Side-chain changes in a minibinder for a molybdopterin synthase subunit

The target was the molybdopterin synthase sulfur carrier subunit from unclassified Desulfobacteraceae.

Target sequence: MDKASKVETTFYGLLKRVFQEEKKQVDLSKALNIRTLLLGLCNSRERHDRIFDEYGNVRQNISIFINGRNILFLKGLETELNAGDSVAIFPPMAGG

Starting binder sequence: VTITDEELEDLLDEAEVARALLRTQRREFRRLARENPDLYEVFREQVRILQQYADRLEAIIRRLEEEEEESE

Predicted complex (target, then binder):
């Protein structure tokens, strides 16, 4: 399995329907971080608004983890990704 | 119960991930909140959200396990 330049992103809860996938392999380049990962995943206004607020920050009720570590404990959106990382994105409670 | 084995495995995996993340976040929340008071409320809110999510997954699994044991 070639993991040299890929990250596995797993969508949980209602995000599975928003992104229409449970797991997605995302190709990484040397400049890719959480921000670029999310921007690439949010290819519609609806996806973007679900993840980002109007100021471009990740909504506080969205939790993003890299290898089990919340990005808030790292560099937030500027957290660098490494090949083979597992990213998990959790929504607020389903349905609301 | 009418779910497939793959669907049940996915639920179990999802619950395992949520429980592991919750345990890790609870440990980090207490220590990092003391070291990073500016982030206290954000950590607290995210732990609550993950806890609610994990609780819901655990309830679903428990119900499926109980249905299997009851047999009818």
């Amino acid at each position: 399995m070639d993991k040299a330049s890929k990250v596995e992103t797993t969508f949980y809860g209602l995000l599975k329907r928003v992104f229409q996938e449970e797991k997605k392999q995302v190709d990484l380049s040397k400049a890719l971080n959480i921000r670029t990962l999310l921007l690439g995943l949010c290819n519609s206004r609806e996806r973007h608004d679900r993840i980002f607020d109007e100021y471009g920050n990740v909504r506080q009720n969205i939790s993003i983890f890299i290898n089990g570590r919340n990005i808030l404990f790292l560099k937030g959106l500027e957290t660098e990704l490494n090949a083979g990382d597992s990213v998990a994105i959790f929504p607020p409670m389903a349905g609301g | 119960v009418t779910i497939t084995d793959e669907e049940l495995e996915d639920l179990l995996d999802e619950a395992e991930v949520a429980r592991a993340l919750l345990r890790t976040q609870r440990r980090e929340f207490r220590r990092l909140a003391r070291e990073n008071p500016d982030l206290y409320e954000v950590f607290r809110e995210q732990v609550r959200i993950l806890q609610q999510y994990a609780d819901r997954l655990e309830a679903i699994i428990r119900r499926l396990e109980e249905e299997e044991e009851e047999s009818e």

All structures and binding effects described here were computed, and it would take experiments to confirm them.

The first step made two changes in the binder, L32->P/Y53->L. L32, in helix 1, had rested against target F73, while Y53, in helix 2, had packed against target Y12 and F90 and hydrogen-bonded to the backbone of G13. The predicted effect was negative, so the starting design stayed as the baseline, the best design so far. The variant could not be placed on the target with confidence. Proline tends to break helices, and leucine lacks tyrosine's ring and hydroxyl, so either change could have been responsible.

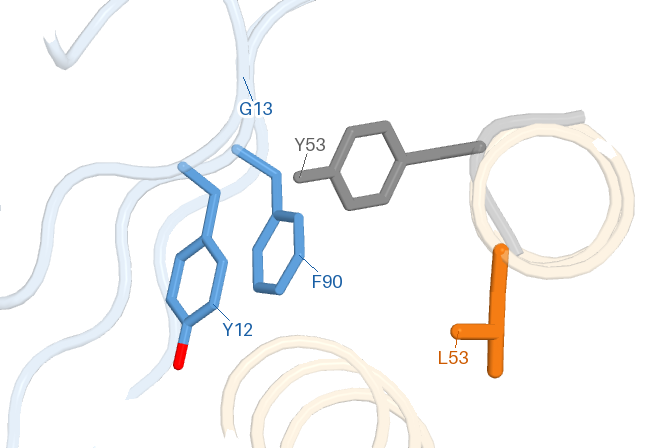
Y53->L laid onto the baseline pose, with the old side chain in gray, the new one in orange and target Y12, G13 and F90 in blue. In every panel, a dashed line is a polar contact in that particular model; the text counts only contacts that most of the models share.

Next came Q46->T in helix 2. The glutamine had lain against target S63, hydrogen-bonding to S63, N70 and the backbone of Q60 and I62. The prediction came out negative. No reliable pose emerged, but threonine, though polar, was probably too short to reach the partners of a long side chain that both donates and accepts hydrogen bonds.

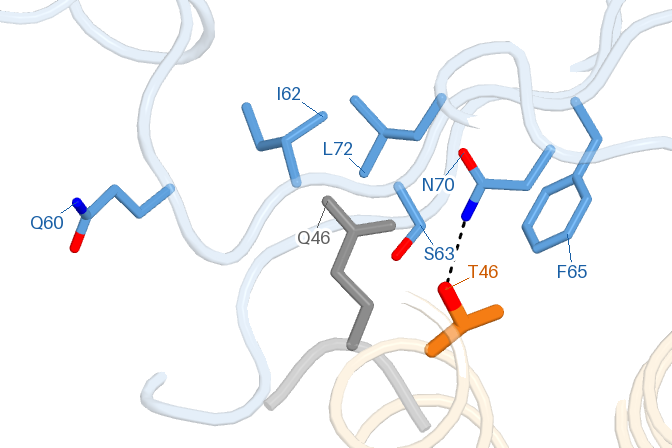
Q46->T among target Q60, I62, S63 and N70.

In V17->I/I49->H, the helix 1 valine had touched target Y12, and the helix 2 isoleucine had touched target N61 and P92. The predicted effect was neutral, and neither change was kept. I17 still met Y12, and H49 retained N61 but not P92. Elsewhere, binder L50 gained target F65 while binder Q25 lost target F73, small shifts that may have cancelled out.

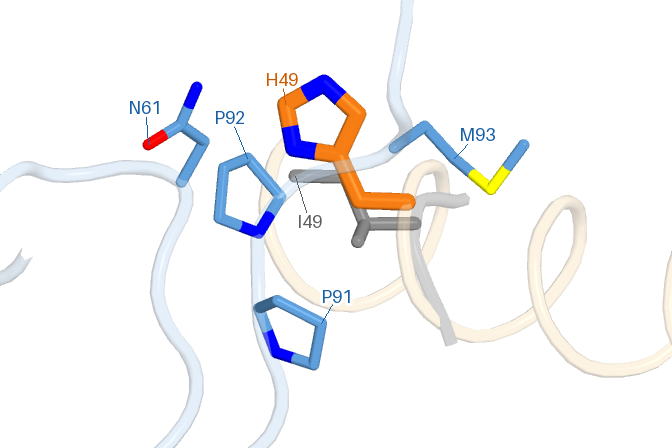
I49->H beside target N61, P91, P92 and M93.

V42->Q altered a helix 2 residue that had only grazed target Q60 and L72. It made no real difference to the prediction, and the baseline stood. The glutamine settled against L72, but a fuller contact at this edge of the interface apparently added little.

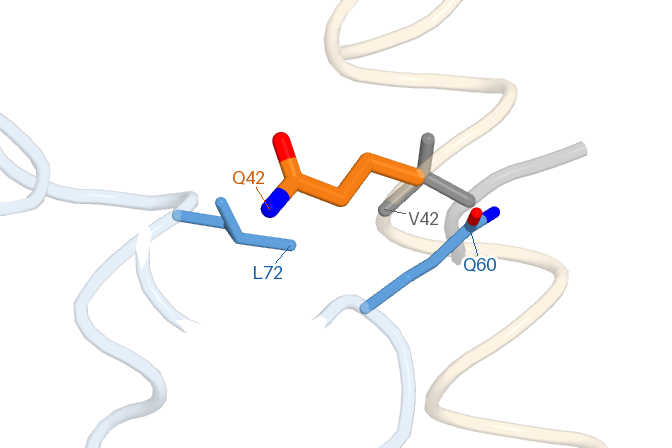
V42->Q near target Q60 and L72.

E14->V replaced a helix 1 glutamate that had leaned on target Y12 and formed a salt bridge with target K16. Here the predicted effect was negative. The variant's placement was uncertain, which left the cause open. Valine gave up both reach and charge, and its branching close to the backbone is less suited to a helix.

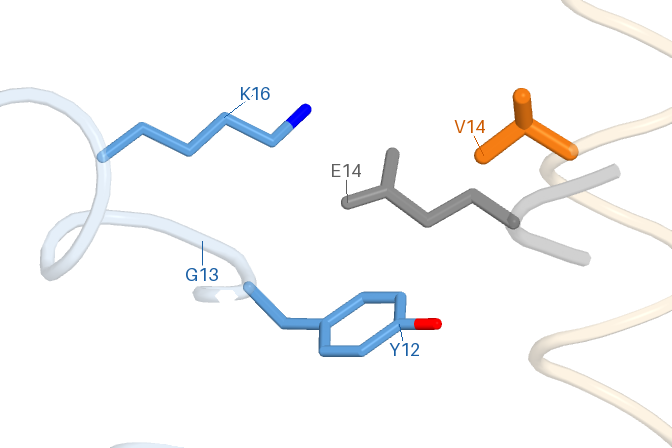
E14->V laid onto the baseline pose, with target Y12, G13 and K16.

The following step was Q25->Y/E45->Y. Q25, in helix 1, had sat against target F65 and F73, and E45, in helix 2, had just brushed target Q60. Together they had a negative predicted effect. There was no dependable pose to inspect. A tyrosine at 25 may have been too bulky beside the two target rings, although the changes were never separated.

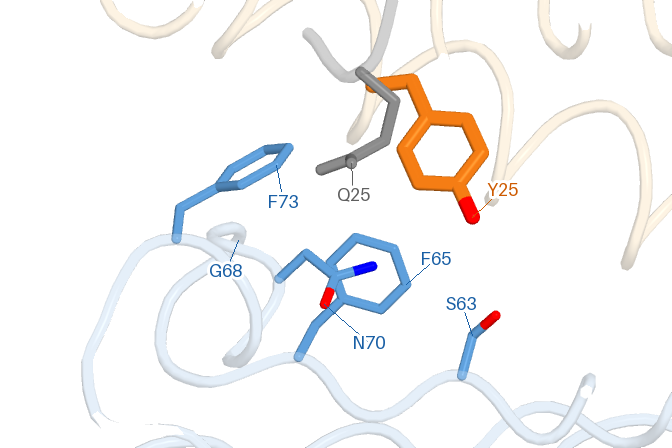
Q25->Y with target F65, N70 and F73.

Q46->W put the largest aromatic side chain in place of the glutamine that bonded to target S63, N70 and the nearby backbone. The effect on predicted binding was negative. No convincing pose was found. Tryptophan's rigid ring has one hydrogen-bond donor and no good acceptor, so it probably could neither fit this site nor satisfy it.

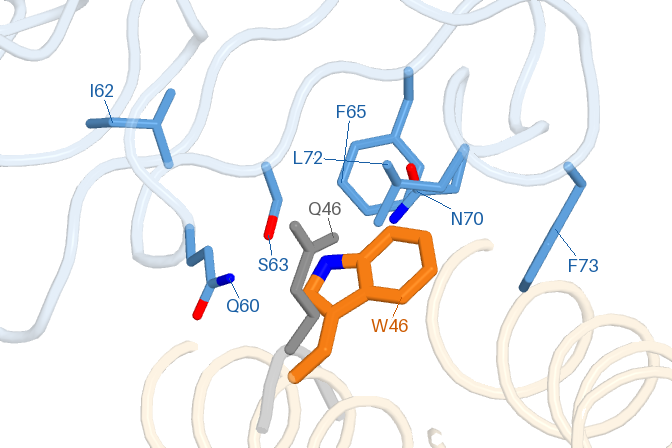
Q46->W laid onto the baseline pose, with target Q60, I62, S63, N70 and L72.

Q46->F tried a smaller ring against the same polar target groups. This too was predicted to be negative, and again the pose was unresolved. Phenylalanine offers no side-chain hydrogen bonds. With a short polar residue and two aromatics all falling behind, the site seemed to need glutamine's combination of length and polarity.

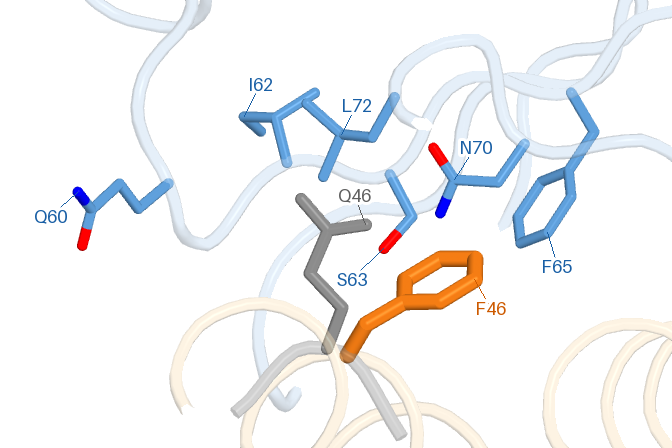
Q46->F laid onto the baseline pose, with target Q60, I62, S63 and N70.

F43->Y added a hydroxyl to a helix 2 ring that had packed against target L72 and F73. The predicted effect was negligible, and the change was dropped. Y43 touched only F73, and binder I49 lost target P92. The hydroxyl found no target partner, while the remaining ring contact was apparently enough to hold the design level.

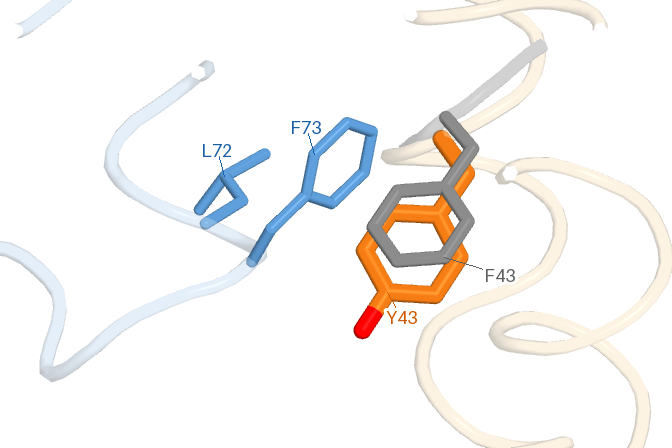
F43->Y next to target L72 and F73.

F43->L then removed the ring from that same contact with target L72 and F73. The predicted effect was positive, and this variant became the baseline. Leucine touched the same two residues, so the contacts alone did not explain the gain. A smaller, more adaptable hydrophobic side chain that favors helices may have fitted more comfortably.

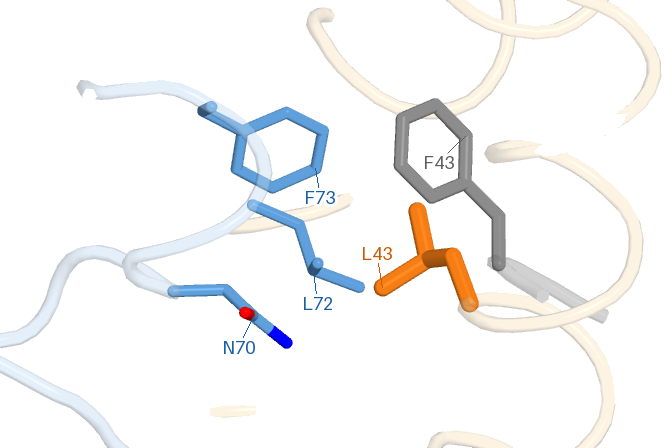
F43->L with target N70, L72 and F73.

With L43 in place, T24->V changed a helix 1 threonine that had scarcely reached target G68. The predicted effect was strongly negative. The variant had no trustworthy pose, and so faint a contact offered no explanation for the cost of trading a hydroxyl for a methyl group.

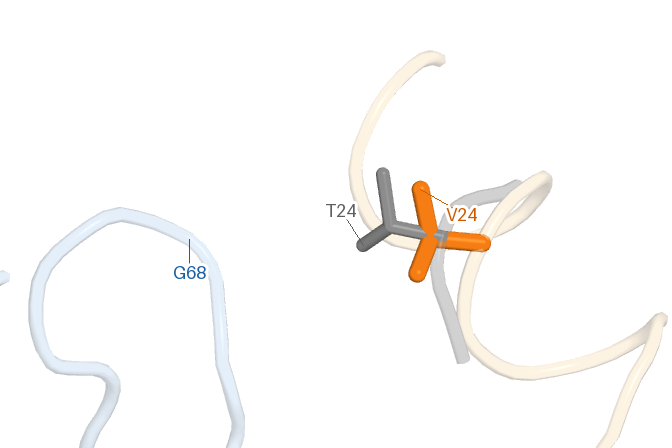
T24->V laid onto the baseline pose, near target G68.

L50->F enlarged a helix 2 leucine that, in this baseline, lay against target F65 and F90. The prediction showed a large positive effect, and F50 joined L43 in the baseline. The new ring kept both neighbors and also reached target S63, probably filling the space beside the two target phenylalanines more completely. The surrounding interface shifted as well. Binder F29, Q46 and Y53 picked up target F73, L72 and P91, respectively, while binder E14 lost its salt bridge to K16, and binder V17 and V42 came away from Y12 and Q60. That salt bridge was evidently dispensable in this setting.

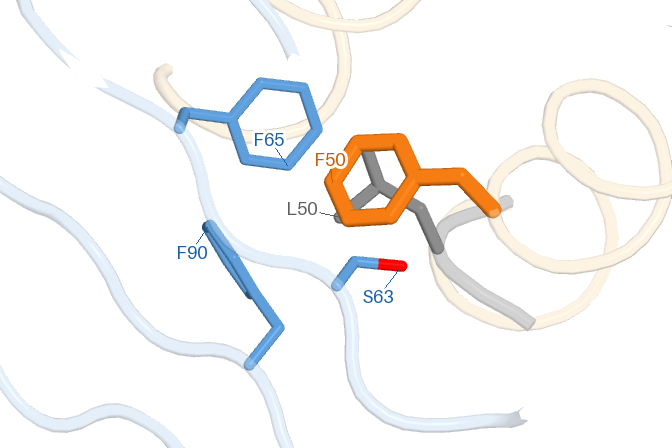
L50->F among target S63, F65 and F90.

I49->H/A54->V followed, both in helix 2. I49 had been touching target N61, and A54 had made no consistent contact with the target. The pair had a positive predicted effect, and both were carried forward. H49 stayed against N61 and added a hydrogen bond to its backbone, which an isoleucine side chain cannot do, while V54 still had no steady target partner. Binder D10 formed a salt bridge with target K16 and no longer sat close to the like-charged E22. Binder L43 also met target L72, and binder Q46 bonded to target S63. The histidine's bond was a plausible contributor, but H49 had been part of a neutral pair earlier, and V54 might have adjusted the binder's own packing, so neither could take the credit alone.

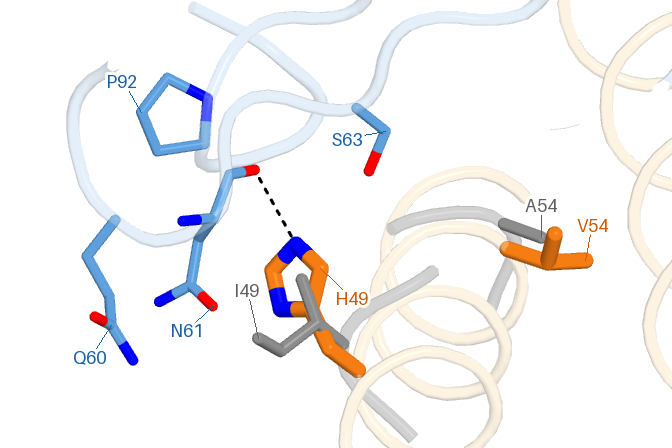
I49->H/A54->V with target Q60, N61, S63 and P92.

L21->R introduced a charge where a helix 1 leucine had covered target F65, G68 and F90. Its predicted effect was large and negative. Arginine kept F65 and G68 but lost F90, and binder Y53 and R56 both lost hold of target A94. The likely trouble was a charged group on a nonpolar patch, with nothing to repay the cost of stripping away its water.

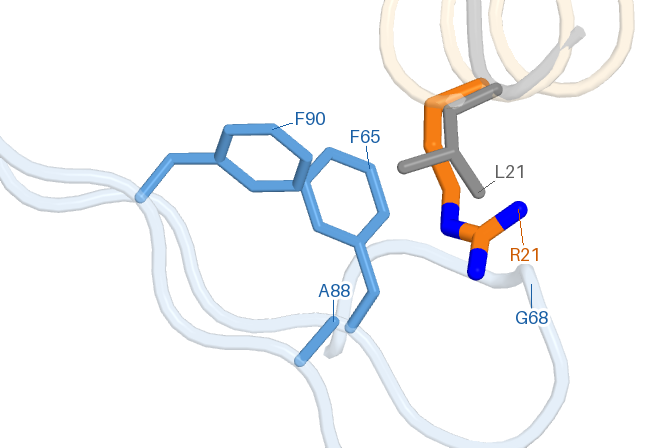
L21->R against target F65, G68, A88 and F90.

L21->T tested a small, uncharged residue over the same target F65, G68 and F90. The prediction was again strongly negative. Threonine reached only F65, and the recently gained contacts of binder D10, L43 and Q46 with target K16, L72 and S63 disappeared. Both replacements were more polar than leucine and both lost F90, which suggested that this position needed a hydrophobic side chain spanning the whole patch.

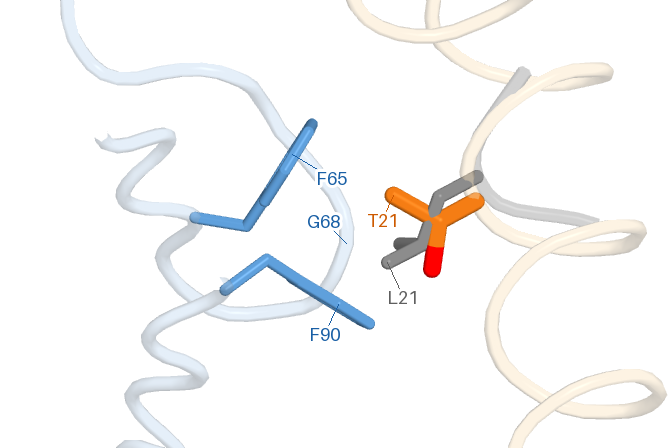
L21->T against target F65, G68 and F90.

V17->I/R56->S changed one residue in each helix. V17 by then only skimmed target Y12 and F90, whereas R56 lay along target M93 and A94 and hydrogen-bonded to the A94 backbone. The predicted effect was negative. I17 remained marginal, and S56 kept M93 and the hydrogen bond but no longer packed against A94. The salt bridge to target K16 passed from binder D10 to E14, which also came near the like-charged target E22. Binder H49 gained target Q60 but lost its bond to N61. Losing arginine's long packing surface may have mattered, though this step did not isolate it.

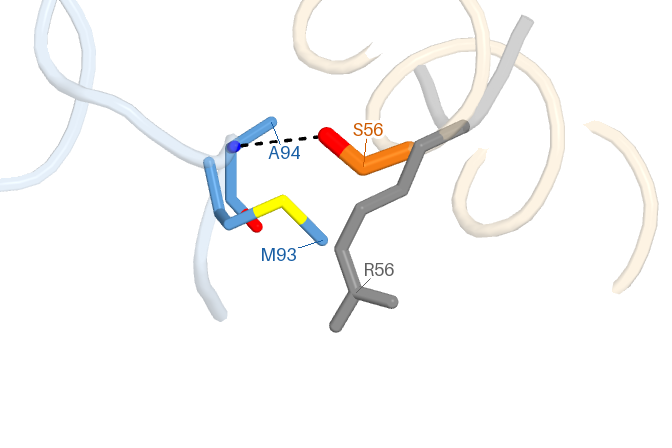
R56->S beside target M93 and A94.

In L32->T/Q52->E, L32 had rested on target F73, and Q52, in helix 2, had lacked any regular target partner. The prediction was essentially unchanged, and the baseline was retained. T32 still touched F73, and E52 made no lasting contact, so its new charge presumably had little to act on.

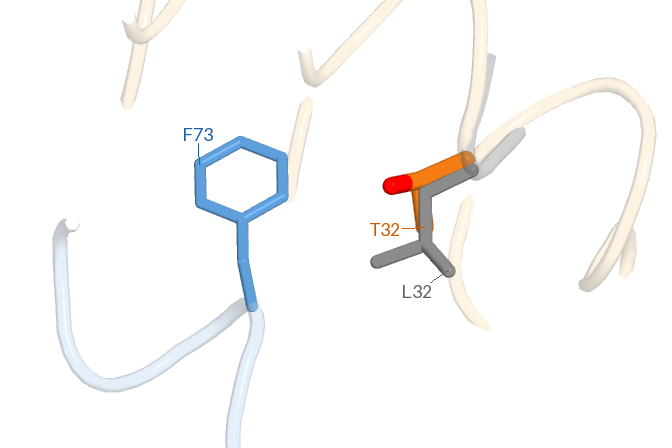
L32->T, from the paired change, beside target F73.

L32->T was also made alone, at the same contact with target F73. The predicted effect was neutral, so leucine stayed. Threonine again preserved the contact, suggesting that this position tolerated a smaller, more polar residue and that the previous pair had not hidden two opposing effects.

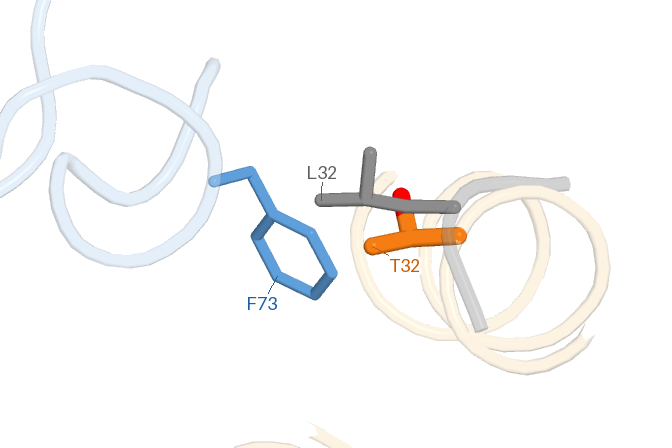
L32->T as a single change, beside target F73.

T24->V was then made on the current baseline, where the threonine still only brushed target G68. This time the predicted effect was neutral, and the change was not adopted. Valine touched G68 just as lightly. The same change had been strongly negative before F50, H49 and V54 arrived, so the later interface may have been more tolerant, although the local contacts did not show why.

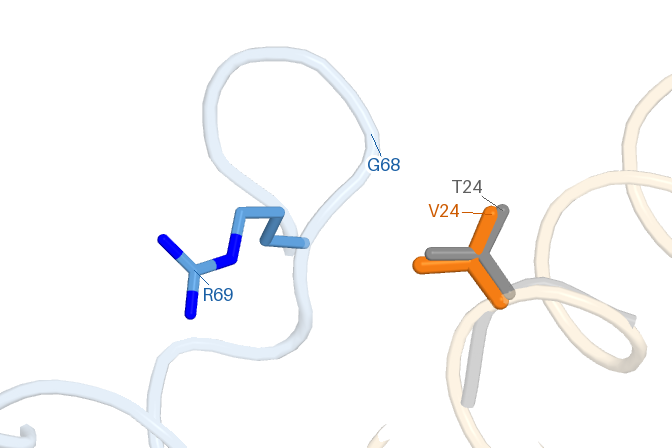
T24->V near target G68 and R69.

The best design overall carried F43->L/I49->H/L50->F/A54->V. Its interface was modelled with confidence, and the predicted effect relative to the start was strongly positive.

Final binder sequence: VTITDEELEDLLDEAEVARALLRTQRREFRRLARENPDLYEVLREQVRHFQQYVDRLEAIIRRLEEEEEESE

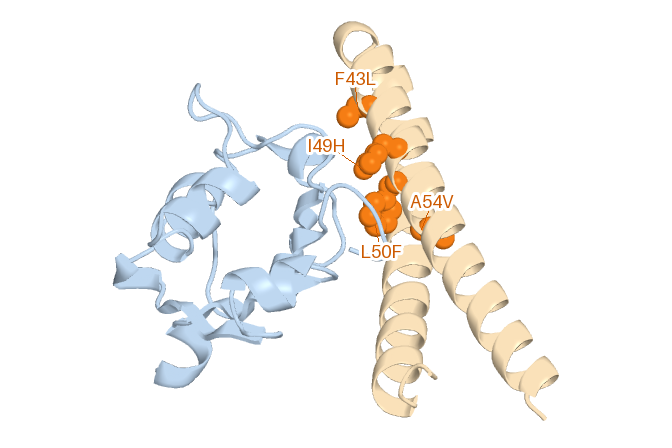
The whole final complex, with the target in pale blue, the binder in pale orange and the side chains changed by F43->L/I49->H/L50->F/A54->V as orange spheres.

Taken together, the predictions favored a binder that covered target F65 and F90 with well-fitted hydrophobic side chains, leucine at 21 and phenylalanine at 50. Binder Y53 extended that surface across target F90, P91, M93 and A94, with the long R56 and L57 alongside at A94. Against target L72 and F73, leucine was preferred to either aromatic tried at binder position 43. Binder Q25, E28, F29 and L32 also surrounded F73, and position 32 accepted threonine.

Among polar contacts, the predictions favored glutamine at binder position 46, bonded to target S63, and histidine at 49, bonded to the target N61 backbone, though the latter's benefit appeared only together with V54. In the final model, binder Q25 also bonded to target N70, binder E14 lay on target Y12, and binder D10 and E28 paired with target K16 and R69. The predictions argued against a charged or small polar residue at 21, threonine or an aromatic at 46, and valine at 14, while valine at 24 was neutral at best. L32->P/Y53->L, Q25->Y/E45->Y and V17->I/R56->S were disfavored too, but that evidence applied only to the pairs.